Side-chain replacements in a nanobody against a Pontibacter STAS/SEC14 domain-containing protein

The target is a STAS/SEC14 domain-containing protein from Pontibacter, or possibly one domain of it: MVLSSTPYHHVEYYQPHNVIVSQWYGACSSEEYREALYTFLNFVRSNNVPYAISDRRMLPSISLEDLEWTLDEYLEDFCKLPLKRYAFINSFDPVAEKQIQQLIEREKQLPFPFKIKVFQDLTSAYRWVLEEDEV

The starting binder is a nanobody of 117 residues: EVQLVESGGGLVQPGRSLTLSCAASGFTVSGVFMGWYRQAPGKQRELVAAIFREYTIYADSVKGRFTISRDNAKNSIYLQMNSLRPEDTALYYCAAEVFKPPFHLYWGQGTQVTVSS

Here is the predicted structure of the unmutated complex.
Amino acid sequence: MVLSSTPYHHVEYYQPHNVIVSQWYGACSSEEYREALYTFLNFVRSNNVPYAISDRRMLPSISLEDLEWTLDEYLEDFCKLPLKRYAFINSFDPVAEKQIQQLIEREKQLPFPFKIKVFQDLTSAYRWVLEEDEV
Amino acid sequence: EVQLVESGGGLVQPGRSLTLSCAASGFTVSGVFMGWYRQAPGKQRELVAAIFREYTIYADSVKGRFTISRDNAKNSIYLQMNSLRPEDTALYYCAAEVFKPPFHLYWGQGTQVTVSS
């Protein structure tokens, strides 16, 4: 089920495995970036989505203002989502990769109820989010 | 069955140009992530260029010299390599990631590019 599709971003929910995949394909405005994150967040929360992938391979670096907003405001809501697993796919852009590292470091300071991992491709991320839970 | 077949590699002198081709079968190139990667001896495989829809991205080392393109009628992607340097010597791979679960990543066999005097 396609939830959003624009020239810069595609969000799709895949049944039967209950995986939401958010894929970025270029630069966007601050409004577009923040709206895309809310679209993902609202759907996950409303539908109790257990598995998510954020594919940032073709997302260039975001503004300092949007990075700060993400770290200080968005992560508060993100850490409360009913996820079991969330996969980042790392950006090809070196500056954006460092921004992802900052997100991961801030996440260590929050009590996340789900697992987060970084990957280099969609295939490995998808396989990992669908692994059976380890007790 | 997904297949990727690269061609166009060879031995060239520095400053010359080559065009690599990747013919795809078993899927339509217009709707998928496609990329060129390269691997030099003793080094890890690295991204050279990628294309999806109308967006392209390049490694810093090739910006301004290399151009990725797509021809939907031929179901192919290309890499135009201009102003070739000895450090561009590598095995060049075409890659595709099909946008349906389980999102398989497919590789061609590679085509060798050697840049030397």

Numbering runs sequentially along each chain and follows no antibody scheme. On one side of the site, the target's loop residues Y25, G26, M58 and F92 meet binder F33 in CDR1, L47 in the framework, and F52, Y55 and I57 in CDR2. On the other, CDR3 covers the target's strand residue Y14 and helical residues L122, T123 and Y126, with the target's charged R57 and D121 nearby.

All structures and binding effects described here are computed, and none is measured. Each mutant is built on and compared with the current lead, initially the starting nanobody.

For the F52Y mutant, predicted affinity holds steady. In CDR2, tyrosine keeps the phenylalanine's contact with target Y25 and also reaches target M58. The extra contact brings no clear benefit, and the replacement is set aside.

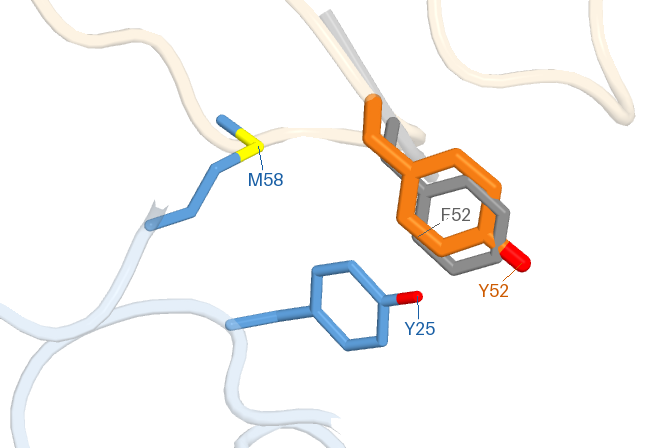
F52Y beside target Y25 and M58, with the old side chain gray, the new one orange and target residues blue. In every panel, a dashed line is a polar contact in that particular model; a bond that most other predictions lack is treated as absent in the text.

Carrying F99L/L105R in CDR3, the binder is expected to attach about as firmly as before. Leucine at 99 only grazes target Q23 and L122, where phenylalanine rests. Arginine at 105 keeps the contacts with target D121 and T123 but brings a positive charge near target R57. These apparent drawbacks do not show in the outcome, and the current lead stays.

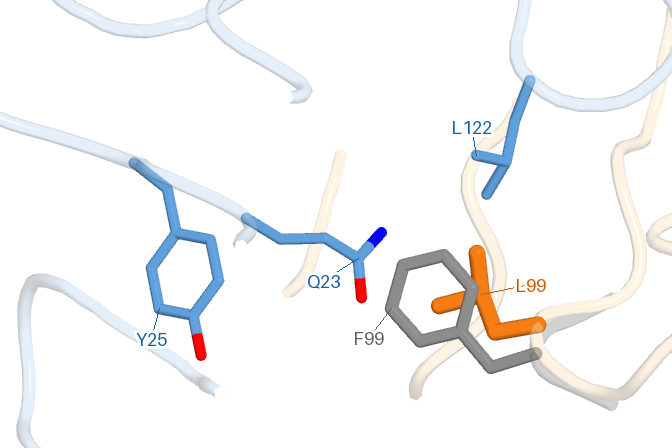
F99L with target Q23, Y25 and L122.

The F33T/L105N mutant's modelled grip is looser than before. Threonine gives up the ring's packing against target M58 and F92, while asparagine adds hydrogen bonds to target D121 and T123. Lost packing may outweigh the polar gains, but the two effects cannot be separated. Neither replacement is kept.

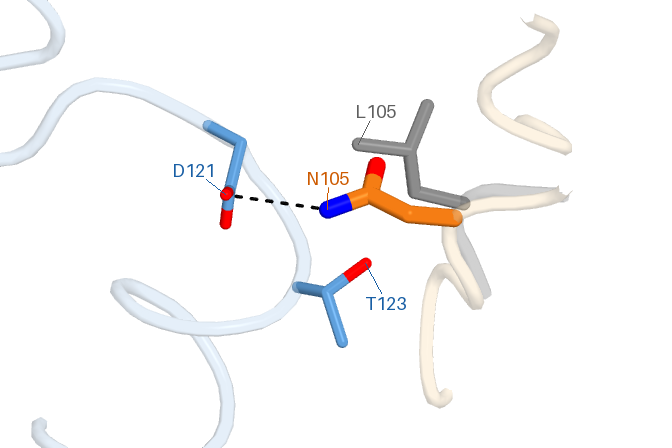
L105N with target D121 and T123.

It would seem that Y55F leaves predicted affinity where it was. Without its hydroxyl, this CDR2 ring still lies against target Y25 and G26, though no longer against M58. The hydroxyl appears dispensable, but with nothing gained, the current lead stands.

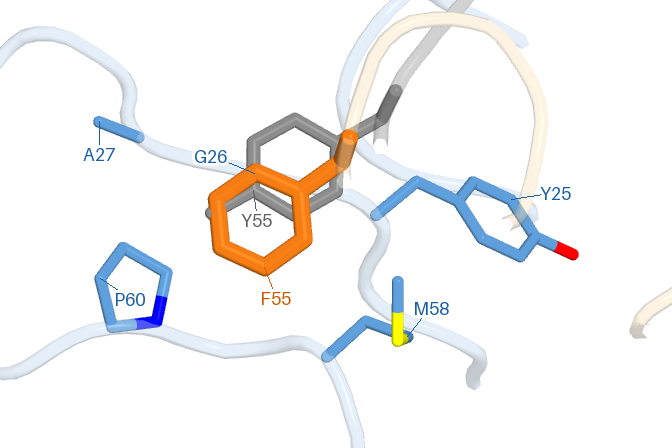
Y55F with target Y25, G26 and M58.

For the Y55W/E97F mutant, computed affinity declines sharply. The binder cannot be placed reliably, so its new contacts are unknown. In the current lead, CDR3's E97 forms a salt bridge with target R57 and a hydrogen bond to the backbone of target L122. A phenylalanine side chain can make neither, although the bulkier ring at binder 55 could also be responsible. Both replacements are dropped.

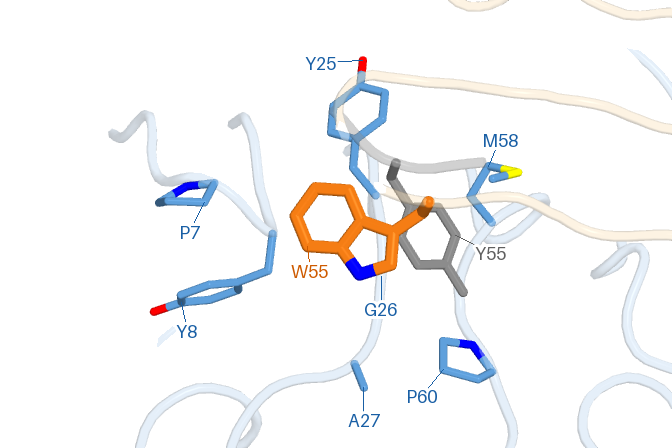
Y55W with target Y25, G26, M58 and P60.

Carrying F52S, the binder is predicted to attach more firmly. Serine touches target Y25 and M58, whereas phenylalanine meets only Y25, and binder A50 now rests against target F92. Tyrosine also reaches M58 without benefit, so a likelier explanation is that a small residue lets CDR2 settle better. This mutant becomes the current lead.

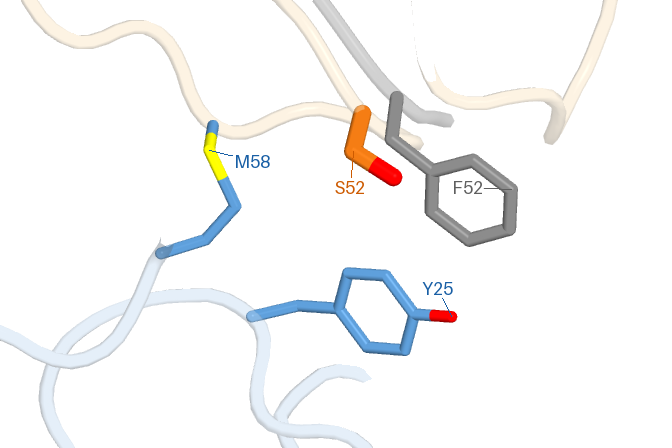
F52S with target Y25 and M58.

The P101W/F103L mutant's predicted grip is far looser than before. In CDR3, tryptophan extends the proline's contacts to target H17, V19 and L130, hydrogen bonding with H17. Leucine, however, loses the phenylalanine's packing against target V21 and Y126 and its backbone hydrogen bond to T123. Binder E97 and L105 lose hydrogen bonds too. The added surface apparently cannot make up for this, and the pair is discarded.

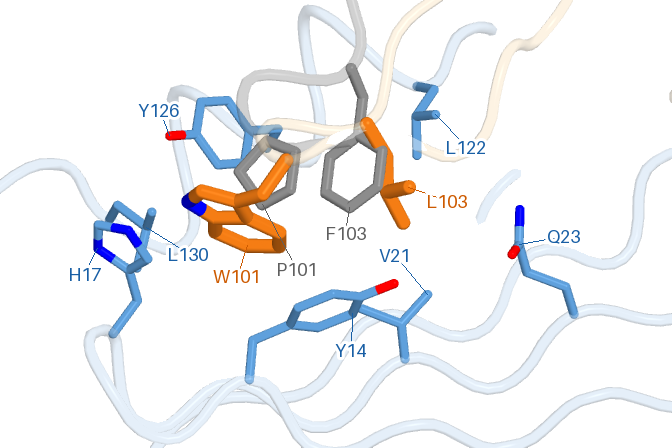
P101W/F103L with target Y14, H17, V21, L122 and Y126.

I57L seems to leave computed affinity unchanged. Leucine covers target M58 and F92 as isoleucine does, giving up only the contact with D93. Either aliphatic shape appears to suit this hydrophobic patch, and the binder keeps I57.

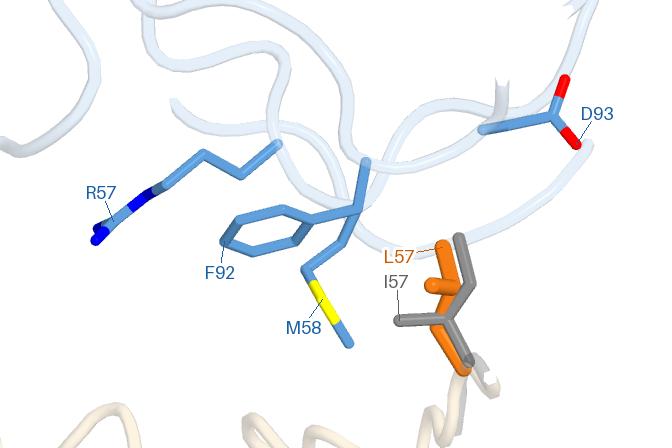
I57L with target M58, F92 and D93.

For the F33E mutant, modelled affinity holds steady. In the current lead, F33 lies against target R57 and F92. Glutamate lets go of F92 but forms a salt bridge with R57, plausibly an even trade of packing for charge pairing. It is not carried forward.

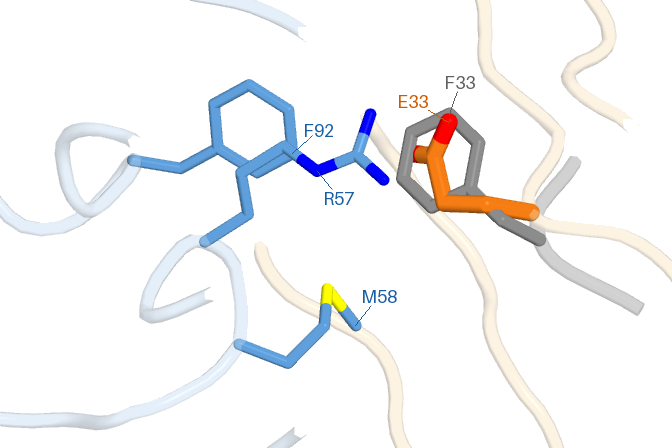
F33E with target R57, M58 and F92.

With F103L alone, the binder is expected to attach much less firmly. Leucine retains target L122 and Y126 but loses Y14, V21 and the backbone hydrogen bond to T123. This replacement is thus costly even without P101W, probably because leucine cannot span the surface that the ring covers. The binder keeps F103.

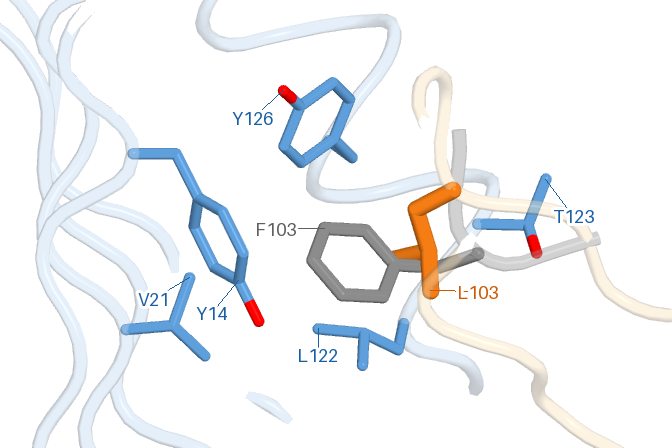
F103L with target Y14, V21, L122, T123 and Y126.

The L105M mutant's computed grip is no tighter or looser than before. Methionine only brushes target R57 and T123, without the leucine's packing against D121 or backbone hydrogen bond to T123. Those contacts seem to matter little here, and the current lead is unchanged.

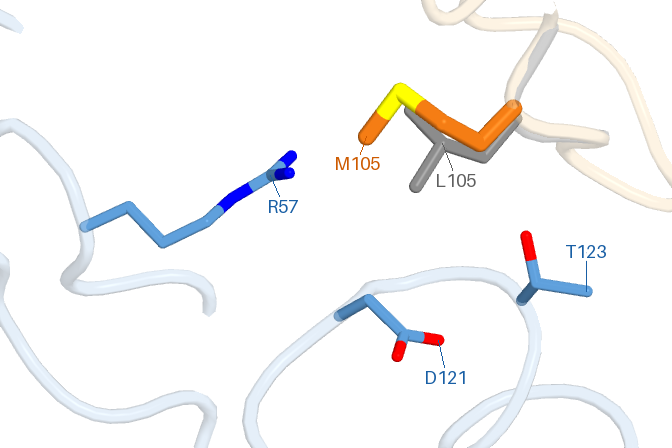
L105M with target R57, D121 and T123.

It would seem that F103I leaves predicted affinity far lower. Like leucine, isoleucine holds target L122 and Y126 while losing Y14, V21 and the hydrogen bond to T123. Two aliphatic shapes fare alike, which suggests that hydrophobicity is not enough without the breadth of a ring. The replacement is rejected.

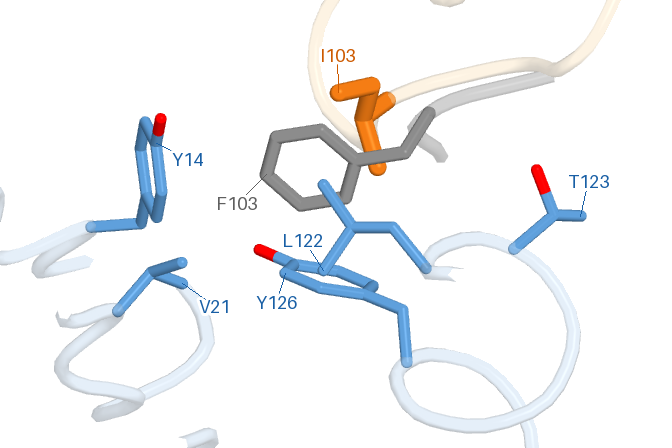
F103I with target Y14, V21, L122, T123 and Y126.

For the S52F/R53G mutant, predicted affinity declines. Restoring phenylalanine at 52 gives up target M58, and glycine removes the arginine's hydrogen bonds to target S5, T6 and H10, along with its packing against Y25. Since F52 already ranks below serine, the cost of losing binder R53 is uncertain. The current lead stays.

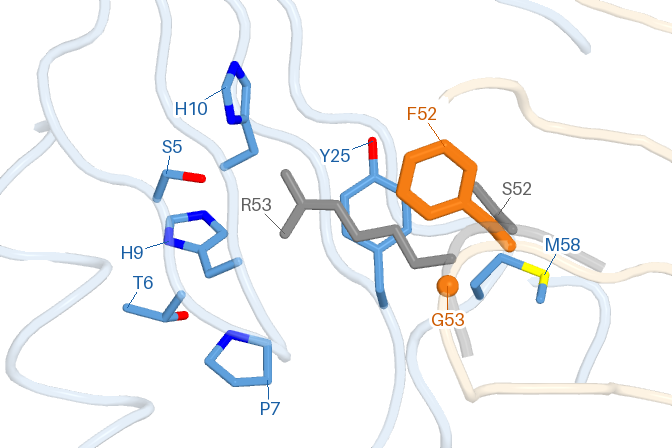
S52F/R53G with target S5, T6, H10, Y25 and M58.

Carrying P102E, the binder is predicted to attach more firmly. Glutamate lies against target Y126 just as proline does, with no new salt bridge. Nearby, binder F99 gains contacts with target Y14 and Y126, although CDR2 loses some of its own, including the hydrogen bond from R53 to target H10. Removing a rigid proline may let CDR3 fit better. This mutant becomes the current lead.

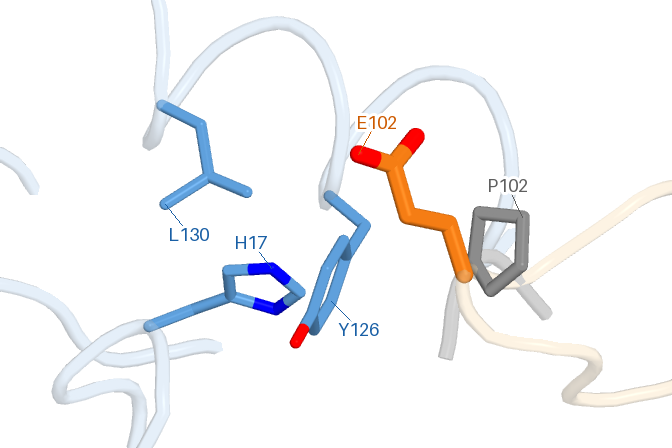
P102E with target H17, Y126 and L130.

The Y55A/P101H mutant's modelled grip is tighter than before. Alanine loses target G26 but keeps Y25 and M58, and binder A50 gains contacts with target M58 and F92. Histidine at 101, like the proline it replaces, hardly meets the target. Less bulk may let CDR2 sit closer, though neither replacement is tested alone. Both pass into the current lead.

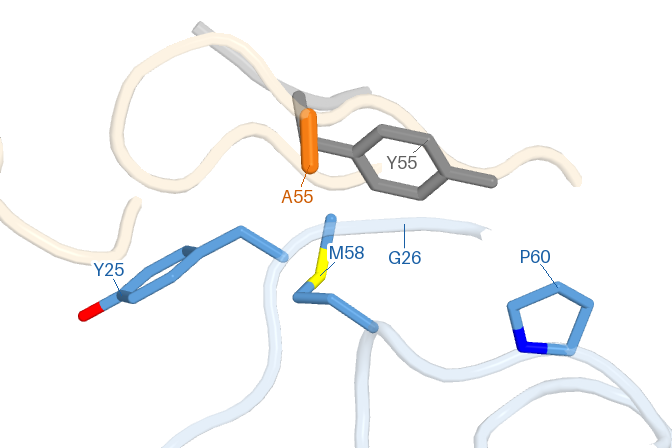
Y55A with target Y25, G26, M58 and P60.

I51M/F103W appears to leave expected affinity where it was. Either residue at binder 51 only skims target M58, while tryptophan reproduces the phenylalanine's packing against target Y14, L122, T123 and Y126. This fits a preference for an aromatic ring at 103, but the pair offers no advance and is set aside.

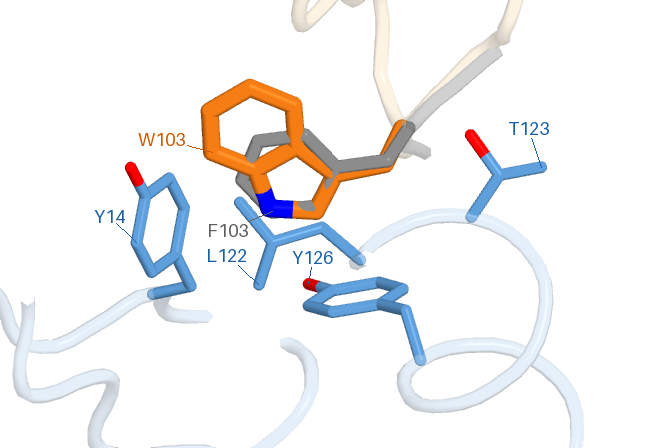
F103W with target Y14, L122, T123 and Y126.

For the F99L/L105K mutant, computed affinity declines steeply. Lysine gains a salt bridge with target D121, but leucine loses the ring's packing against target Y14 and Y126, and binder E97 loses its hydrogen bonds to target T123. The similar F99L/L105R is neutral in the starting nanobody, so F99 may matter more once it engages these tyrosines, although the lysine could also be at fault. Neither replacement is kept.

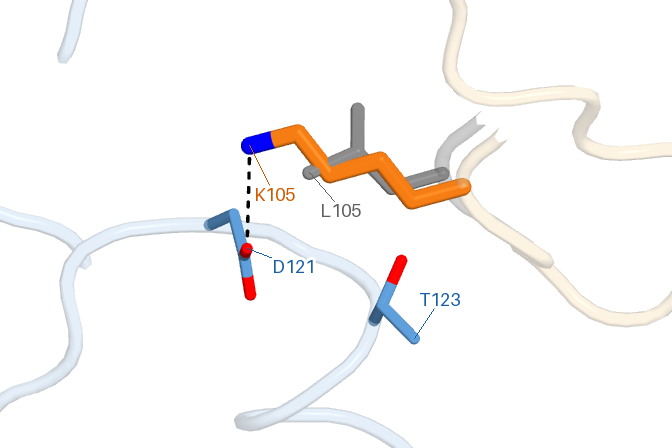
L105K with target D121 and T123.

The best design of the series carries F52S/Y55A/P101H/P102E and is predicted to bind far better than the start, with a confidently modelled interface: EVQLVESGGGLVQPGRSLTLSCAASGFTVSGVFMGWYRQAPGKQRELVAAISREATIYADSVKGRFTISRDNAKNSIYLQMNSLRPEDTALYYCAAEVFKHEFHLYWGQGTQVTVSS

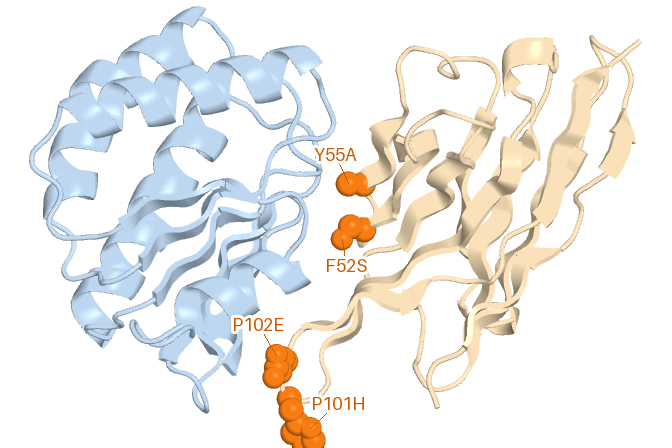
The final complex, with the target pale blue, the binder pale orange and the side chains that differ from the start as orange spheres.

Against this target, the predictions most clearly favor an aromatic ring at binder 103, spanning target Y14, L122 and Y126. Phenylalanine serves and tryptophan appears tolerated, whereas leucine and isoleucine are to be avoided. Around it, they favor glutamate over proline at binder 102. Paired replacements suggest, less firmly, keeping binder F99 against the target's tyrosines and binder E97 as the partner of target R57 and T123. Binder 105 accepts leucine or methionine, and no mutant with a polar or charged residue there comes out ahead.

Across target Y25, M58 and F92, the predictions favor a compact CDR2: serine over an aromatic residue at binder 52, alanine at 55 (tested only alongside histidine at 101), and isoleucine or leucine at 57. Binder R53 stays as a hydrogen bond donor to the target's backbone, while binder 33 can either pack with a ring or pair a negative charge with target R57. Added bulk or a new salt bridge does not by itself promise better predicted binding. The favored combination is small side chains at binder 52 and 55 with the aromatic packing of CDR3 intact.